# Shaping an antibody Fv against a Bacteroidales bAvd-like domain-containing protein

Target sequence: MIASETQVWRDTERLVSYLIDITMLFPKAYKFTIGQKITNVSLELFEYIQLANMTTDVNNRKRYLQGFQVKFELLKVLLRLSTEKKVITLKQTASITTIVVGIGKQISAWKNRQ

Starting Fv: VH: EVQLVESGAEVKKPGSSVKVSCKASGGTAILSYDSWVRQAPGQGLEWMGGIFPSSGTANYAQKFQGRVTITADRSTSTVYMELSGLRSEDTAVYYCARKEYLRAYRQRFLWGRGTLVTVSS VL: QSVLTQPPSASGTPGQRVTISCSGSSSDTDLTRFYWYQQLPGTAPKLLIYRNNKRPSGVPDRFSGSKSGTSASLAISGLRSEDEADYYCATLNIFIRIMVFGGGTKLTVL

Modelled complex:
């Protein structure tokens, strides 16, 4: 697969870099709890997308995409909690939600084509 | 232990192109963002653009849009900046810089030593 | 789009506290992050401050950064002769990944 065929790879990169840059400014009460979990899960998502893009084995690709989806659900929970605790702004939440919805659709479509 | 090593100084004629390389050694980050910054003699720092080496996705300063191309070769851990249509005002030291996203909130910032590109007729 | 304005020069005597201002006009301040760089004569820039107020490892705590709206300030306490350098602020828009540098401030230690 060429990199240009996996728009979700580029969107995930943007999301991960964006979330790390946001969480670095969380108040200390949240930075090393919710914030650290967000950054760790985000990097795991990026690892799964890289593995899915690099493999030629359809079964392994399905496993990587499933792993991505599991971690992605965890990320969505952490982001909802962050919004509820007001450590990310409503404007930031709106931007994140647009990217998150798009990635979720693209991953499901990619997995279904395998 | 992670280092950025840039290609050597170059002398170029007006109208030609230059391609500067920046090789990362010892890096272990799964995600990084690499930038090219230049400095003309006696002048300030100027950001030209950046790239995610993993996907090859690049962003460019508006001033350089159309003249600069930033690319990456993951197999050699090398990022390239190519500037076309060179003029005397493009004479500068060209720096590569890297931001690495590491686990546990760690971020690492690296600068190369710079590569002098001289454009003279 | 943003332009970053710094004073072209600043000065102080050893032991003093000096501040360097950086004025921007970005409309989206919660997406903007300030960086500060030190450039000693004849050397590559060195990062002093990232994400408005964070110091990388090895940067003394006498260097501090702050952000207020579209503007930032670098403070150097306990000024030393080795602090004589050019100082650049920069902004990063963390969504579009575009960086802009200020014009630089030449700091002289008297």
């Amino acid at each position: 697969m060429i990199a240009s065929e996996t728009q979700v790879w580029r969107d995930t990169e943007r999301l991960v870099s964006y979330l790390i840059d946001i969480t670095m400014l969380f108040p200390k009460a949240y930075k090393f709890t919710i914030g650290q979990k967000i950054t760790n899960v985000s990097l795991e998502l990026f690892e799964y997308i890289q593995l899915a893009n690099m493999t030629t084995d359809v079964n392994n690709r399905k496993r990587y995409l499933q792993g991505f989806q599991v971690k992605f659900e965890l990320l969505k929970v952490l982001l909802r909690l962050s919004t509820e605790k007001k450590v990310i702004t409503l404007k930031q939440t709106a931007s994140i939600t647009t990217i998150v919805v798009g990635i979720g659709k693209q991953i499901s479509a990619w997995k279904n084509r395998q | 232990e992670v280092q950025l090593v840039e290609s050597g100084a170059e002398v170029k004629k007006p109208g030609s192109s230059v391609k500067v390389s920046c090789k990362a050694s010892g890096g272990t980050a799964i995600l990084s963002y690499d930038s090219w910054v230049r400095q003309a003699p006696g002048q300030g720092l100027e950001w030209m653009g950046g790239i995610f080496p993993s996907s090859g996705t690049a962003n460019y300063a508006q001033k350089f849009q159309g003249r600069v191309t930033i690319t990456a070769d993951r197999s050699t851990s090398t990022v390239y900046m190519e500037l076309s249509g060179l003029r005397s005002e493009d004479t500068a030291v060209y720096y590569c810089a890297r931001k690495e996203y590491l686990r546990a909130y760690r971020q690492r910032f690296l600068w190369g030593r710079g590569t002098l590109v001289t454009v003279s007729s | 789009q943003s332009v970053l304005t710094q004073p072209p020069s600043a000065s102080g005597t050893p032991g003093q506290r000096v501040t360097i201002s950086c004025s921007g006009s970005s409309s989206d301040t919660d997406l903007t992050r300030f960086y500060w760089y030190q450039q000693l004569p004849g050397t590559a820039p060195k990062l002093l401050i990232y994400r408005n107020n964070k110091r990388p490892s090895g940067v003394p705590d006498r260097f501090s950064g702050s952000k207020s709206g579209t503007s930032a300030s670098l403070a150097i306490s306990g000024l030393r002769s080795e602090d004589e350098a050019d100082y650049y602020c920069a902004t990063l828009n963390i969504f579009i990944r575009i960086m802009v540098f200020g014009g630089g401030t030449k700091l002289t230690v008297l």

The site is mostly helical. The heavy chain meets target E13, S17, F46, E47 and a stretch from I20 to Q36, while the light chain meets target Y18, M24, L25, T89 and K91. Both place positive charges beside target D21.

Numbering is sequential along each chain. All structures and binding effects here are computed rather than measured. Each variant is compared with its parent sequence, the best design so far.

## 1. What do heavy-chain S55P and light-chain D28G and Y50A do?

Together they are predicted to destabilize the complex severely, leaving no reliable pose. In the parent, S55 hydrogen-bonds to target E13, D28 forms a salt bridge with target K91, and framework Y50 rests on target M24. The changes remove a hydroxyl, a charge and a ring, and any of these losses could matter.

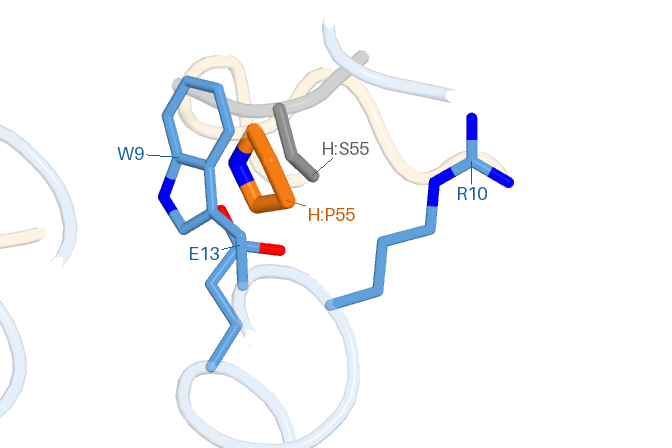
Heavy-chain S55P overlaid on the parent pose, with the old side chain gray, the new one orange, and target W9, R10 and E13 blue. Only one of the repeated predictions is pictured each time, with dashes for its possible hydrogen bonds; a bond that most other predictions lack is treated as absent in the text.

## 2. How do heavy-chain S54R and F109Y fare with light-chain N53K?

This variant is predicted to boost binding and becomes the parent sequence. In CDR-H2, position 54 trades a hydrogen bond to target E13 for a salt bridge with target E5 and packing against W9. Arginine's reach and charge plausibly help, since the other two positions make no steady contact before or after, but its contribution is not isolated.

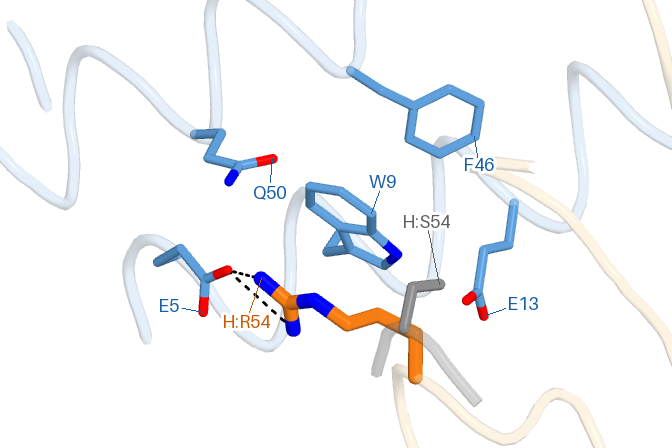
Heavy-chain S54R with target E5, W9 and E13.

## 3. What happens with heavy-chain I30M?

The change is predicted to diminish binding. In CDR-H1, isoleucine lies against target W9 and F46, whereas methionine keeps only F46. A branched side chain may fit this aromatic pair better than a flexible one.

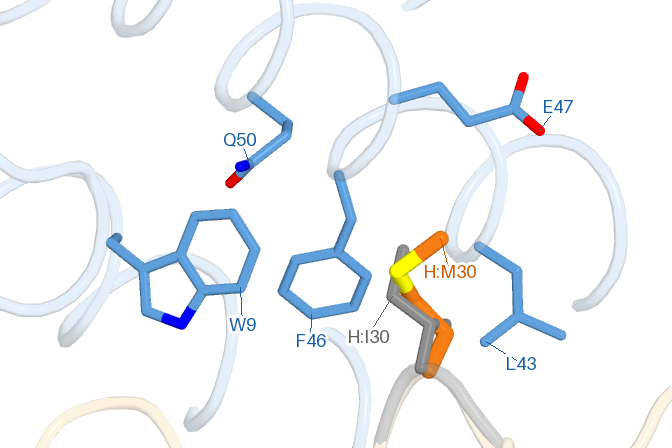
Heavy-chain I30M with target W9, L43 and F46.

## 4. What about heavy-chain F52K, S55N and Q107K?

They are predicted to diminish binding sharply, and no dependable pose emerges. Beforehand, F52 covers target E13 and S17, S55 contacts target R10 and E13, and Q107 grazes target I20 and D21. Losing the aromatic ring is one possible cause among several.

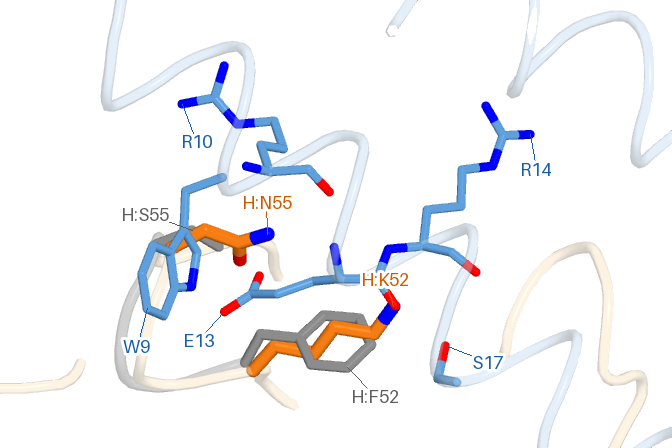
Heavy-chain S55N and F52K overlaid on the parent pose, near target R10, E13 and S17.

## 5. How does light-chain I94T affect the complex?

It is predicted to destabilize the complex greatly. This CDR-L3 position still contacts target Y18 and D21, though the smaller, polar threonine may cover them less well. Elsewhere, light-chain D30 and R33 lose hydrogen bonds to target Q92 and D21, while heavy-chain R54 gains one to target Q50.

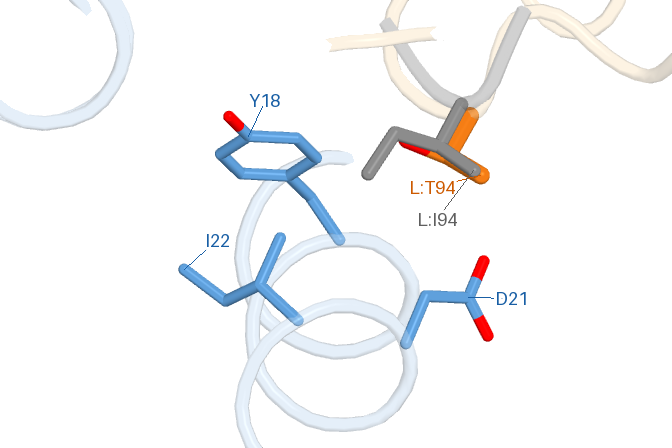
Light-chain I94T with target Y18, D21 and I22.

## 6. What follows from heavy-chain S55K, R103L and Y105V?

The combination is predicted to diminish binding steeply, and the antibody cannot be placed with confidence. In the parent's CDR-H3, R103 pairs with target E47, while Y105 nestles among target T23, M24 and F32 and hydrogen-bonds to the backbone of K31, G35 and Q36. Leucine lacks the charge and valine the reach for these roles. The S55 hydroxyl near target E13 goes too, so the blame cannot be divided.

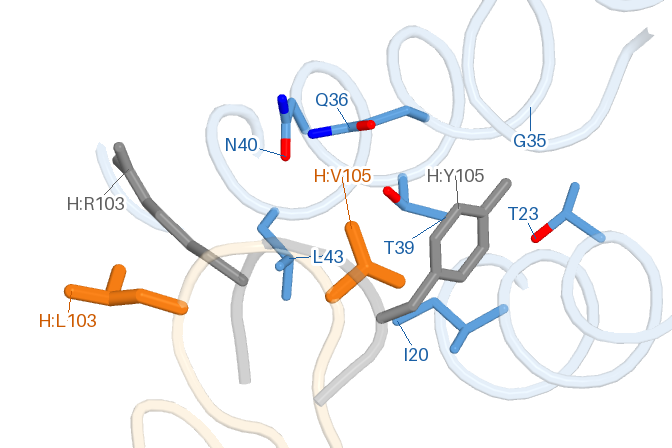
Heavy-chain Y105V and R103L overlaid on the parent pose, near target T23, G35, Q36 and L43.

## 7. What does light-chain R97N do?

It is predicted to destabilize the complex. The CDR-L3 arginine forms a salt bridge with target D21, whereas the shorter, neutral asparagine only brushes target S17. Contacts elsewhere shift, and new hydrogen bonds to target R14 and Q50 apparently fail to compensate.

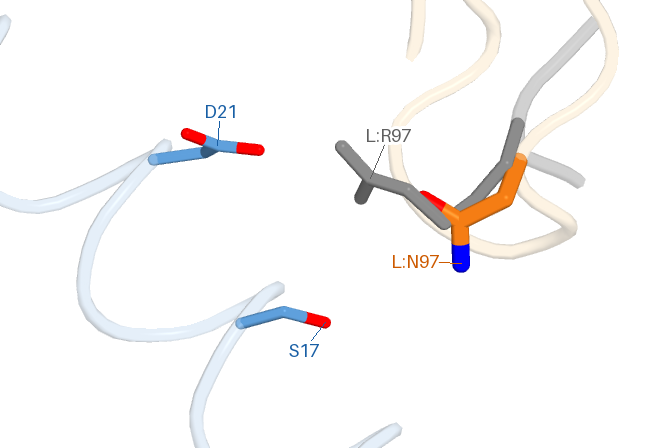
Light-chain R97N with target S17 and D21.

## 8. How does heavy-chain F52N fare?

This single change is predicted to diminish binding drastically, with no trustworthy pose. Phenylalanine lays a broad face over target E13 and S17 that asparagine cannot supply. The ring therefore seems important even against polar residues, consistent with the variant containing F52K.

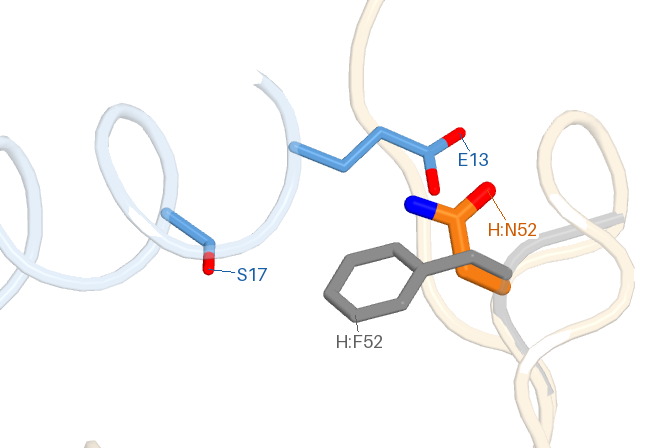
Heavy-chain F52N overlaid on the parent pose, beside target E13 and S17.

## 9. What if heavy-chain I30H joins light-chain D30H and I94M?

The trio is predicted to destabilize the complex severely, and its pose is uncertain. It alters heavy-chain packing on target W9 and F46, light-chain hydrogen bonding to target T89 and Q92, and light-chain packing on target Y18 and D21. The effects cannot be separated.

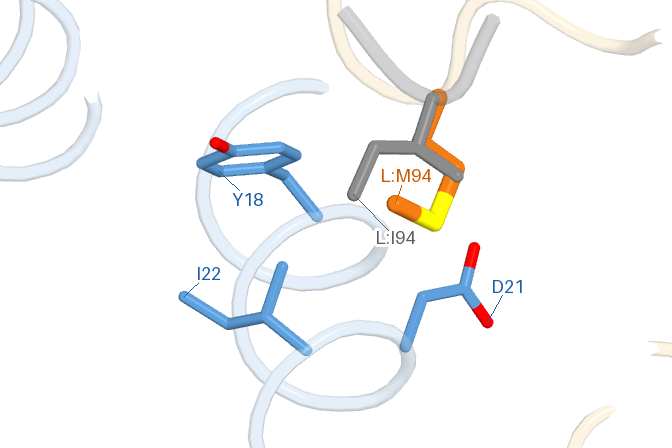
Light-chain I94M with target Y18, D21 and I22.

## 10. What is the effect of light-chain L92D?

It is predicted to diminish binding greatly. The CDR-L3 leucine only skims target D21, and aspartate makes no lasting contact. An acid near D21 may be repelled or may unsettle nearby loops; light-chain D30 and R33 both lose hydrogen bonds to the target.

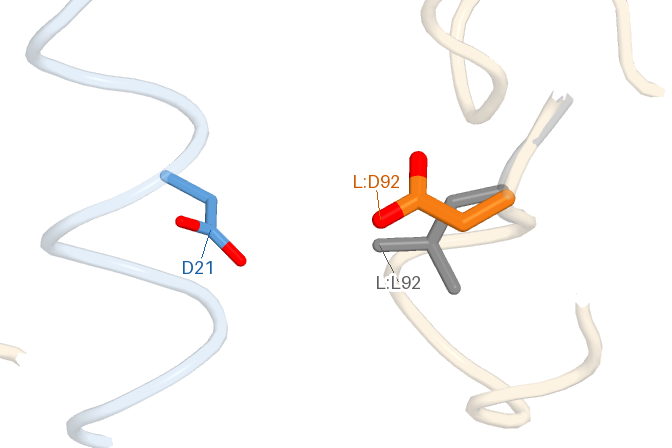
Light-chain L92D with target D21.

## 11. Where does light-chain F95L lead?

Predicted binding stays about the same, and the parent sequence keeps F95. Both side chains lie against target Y18 and S95, suggesting that hydrophobic bulk suffices here without a ring.

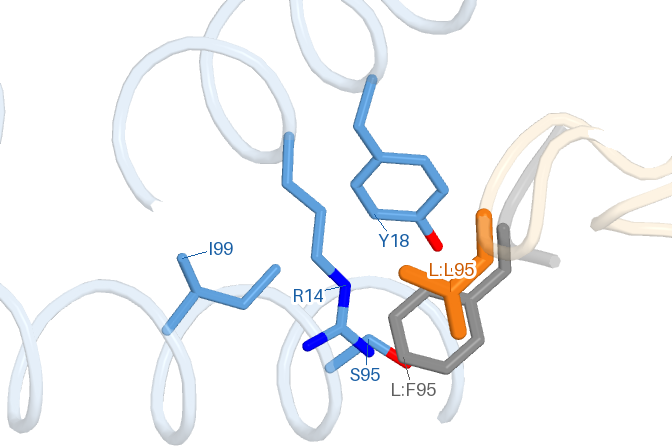
Light-chain F95L with target Y18, S95 and I99.

## 12. What happens with light-chain I94H?

Histidine is predicted to destabilize the complex markedly, yielding no reliable pose. Its polar ring may fit poorly where isoleucine meets target Y18 and D21. Together with I94T, this suggests a need for a nonpolar side chain of suitable shape.

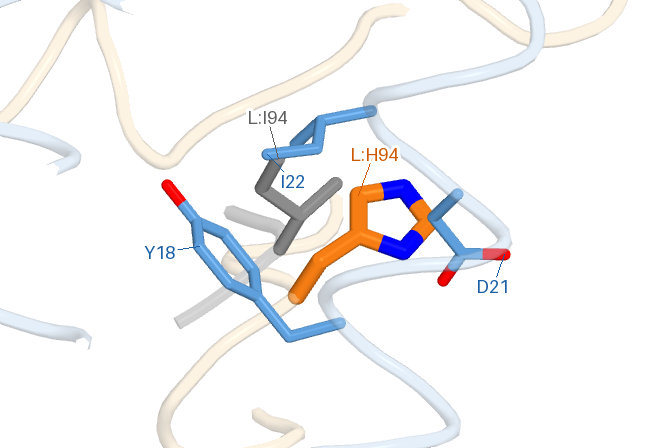
Light-chain I94H with target Y18, D21 and I22.

## 13. How does heavy-chain R54Y compare?

It is predicted to diminish binding sharply. Tyrosine retains packing on target W9 and adds F46 and Q50, but gives up the salt bridge with target E5. Charge appears to matter more here than extra packing.

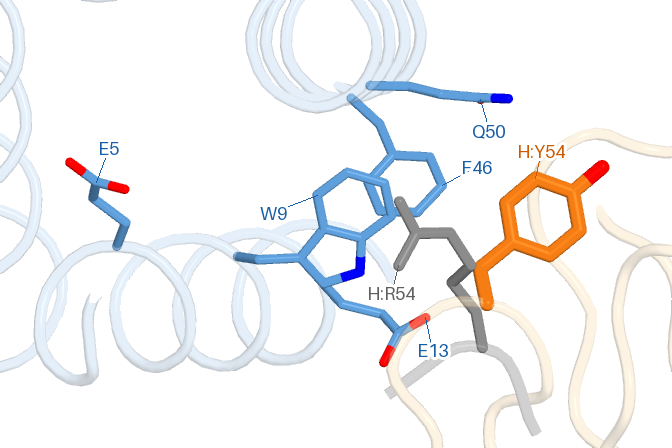
Heavy-chain R54Y with target E5, W9, F46 and Q50.

## 14. What does heavy-chain I30P do?

Proline is predicted to destabilize the complex. It loses isoleucine's contacts with target W9 and F46 and may also constrain the loop. As with methionine, leaving that aromatic pair less covered seems costly, despite new contacts elsewhere with target S17 and D21.

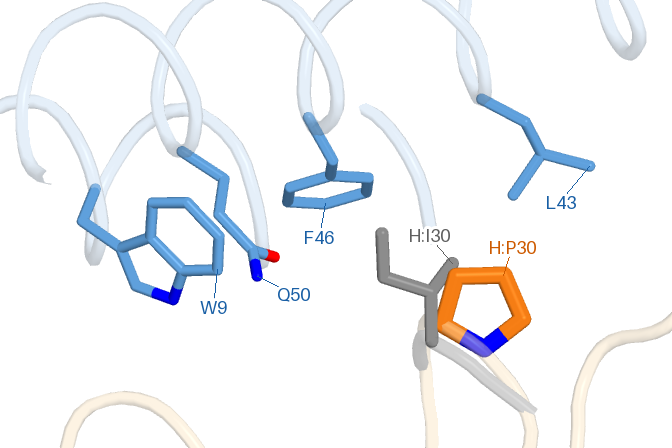
Heavy-chain I30P with target W9 and F46.

## 15. What comes of light-chain R51L?

The change is predicted to stabilize the complex and enters the parent sequence. This CDR-L2 position loses its salt bridge with target D21 but still packs against D21 and M24. Light-chain K53 and K54 settle onto target L25 and M24, and heavy-chain Y101 gains a hydrogen bond to target D21.

Leucine plausibly suits this hydrophobic patch. The charge may be dispensable because heavy-chain K99 and light-chain R97 already pair with target D21.

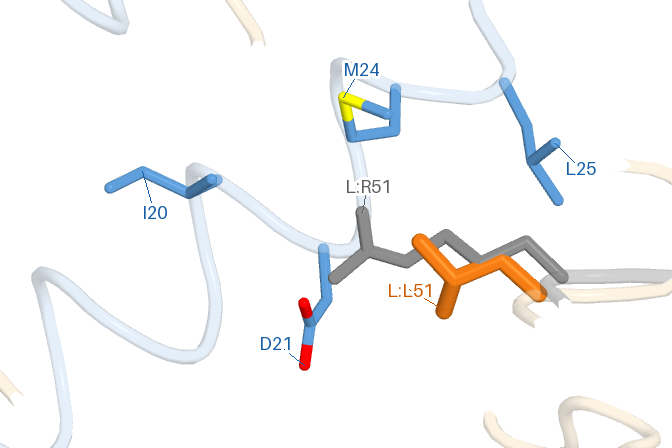
Light-chain R51L with target D21, M24 and L25.

## 16. What is the effect of heavy-chain K99R?

It is predicted to boost binding and is carried forward. The CDR-H3 salt bridge with target D21 persists, perhaps with better geometry from arginine's flat guanidinium group. Heavy-chain I30, R54 and Y105 gain contacts with target W9, S4 and T39, respectively, while heavy-chain Y101 and Q107 lose hydrogen bonds to target D21. These contacts do not single out a cause.

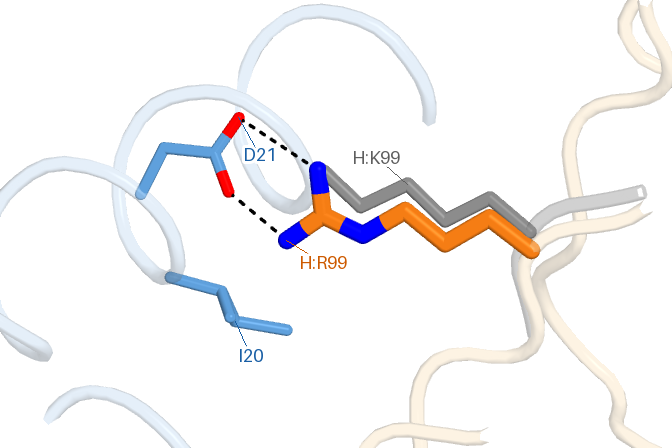
Heavy-chain K99R with target I20 and D21.

## Which design emerges?

The best design carries heavy-chain S54R, K99R and F109Y with light-chain R51L and N53K. Together they are predicted to boost binding greatly over the start, with a confidently modelled interface.

Final Fv: VH: EVQLVESGAEVKKPGSSVKVSCKASGGTAILSYDSWVRQAPGQGLEWMGGIFPRSGTANYAQKFQGRVTITADRSTSTVYMELSGLRSEDTAVYYCARREYLRAYRQRYLWGRGTLVTVSS VL: QSVLTQPPSASGTPGQRVTISCSGSSSDTDLTRFYWYQQLPGTAPKLLIYLNKKRPSGVPDRFSGSKSGTSASLAISGLRSEDEADYYCATLNIFIRIMVFGGGTKLTVL

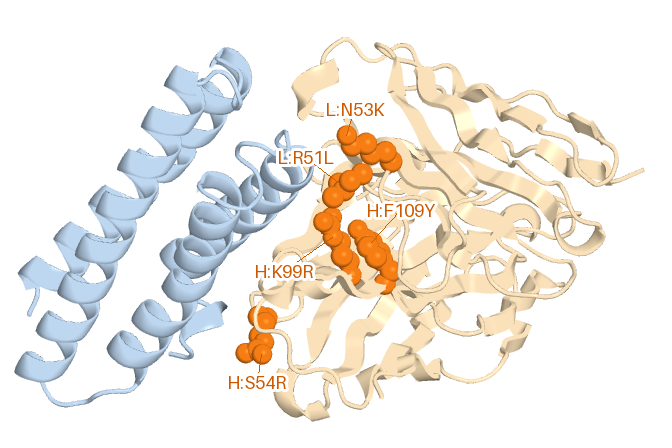
The final complex, with the target pale blue, the antibody pale orange, and side chains that differ from the start as orange spheres.

## What does this target want from a binder?

Around target D21, the predictions favor arginines at heavy-chain 99 and light-chain 97, with leucine at light-chain 51 against target M24. Target Y18 is best served by isoleucine at light-chain 94, with phenylalanine or leucine at 95.

On the heavy chain, they favor isoleucine at 30 against target W9 and F46, phenylalanine at 52 over target E13 and S17, and arginine at 54 beside target W9. In the final model, the salt bridge with target E5 passes to heavy-chain R74. Heavy-chain S55, R103 and Y105 and light-chain D28, D30 and Y50 also look worth keeping, though they are changed only in combinations.

The predictions argue against polar replacements at heavy-chain 52 or light-chain 94, an acid at light-chain 92, methionine or proline at heavy-chain 30, and loss of charge at heavy-chain 54 or light-chain 97.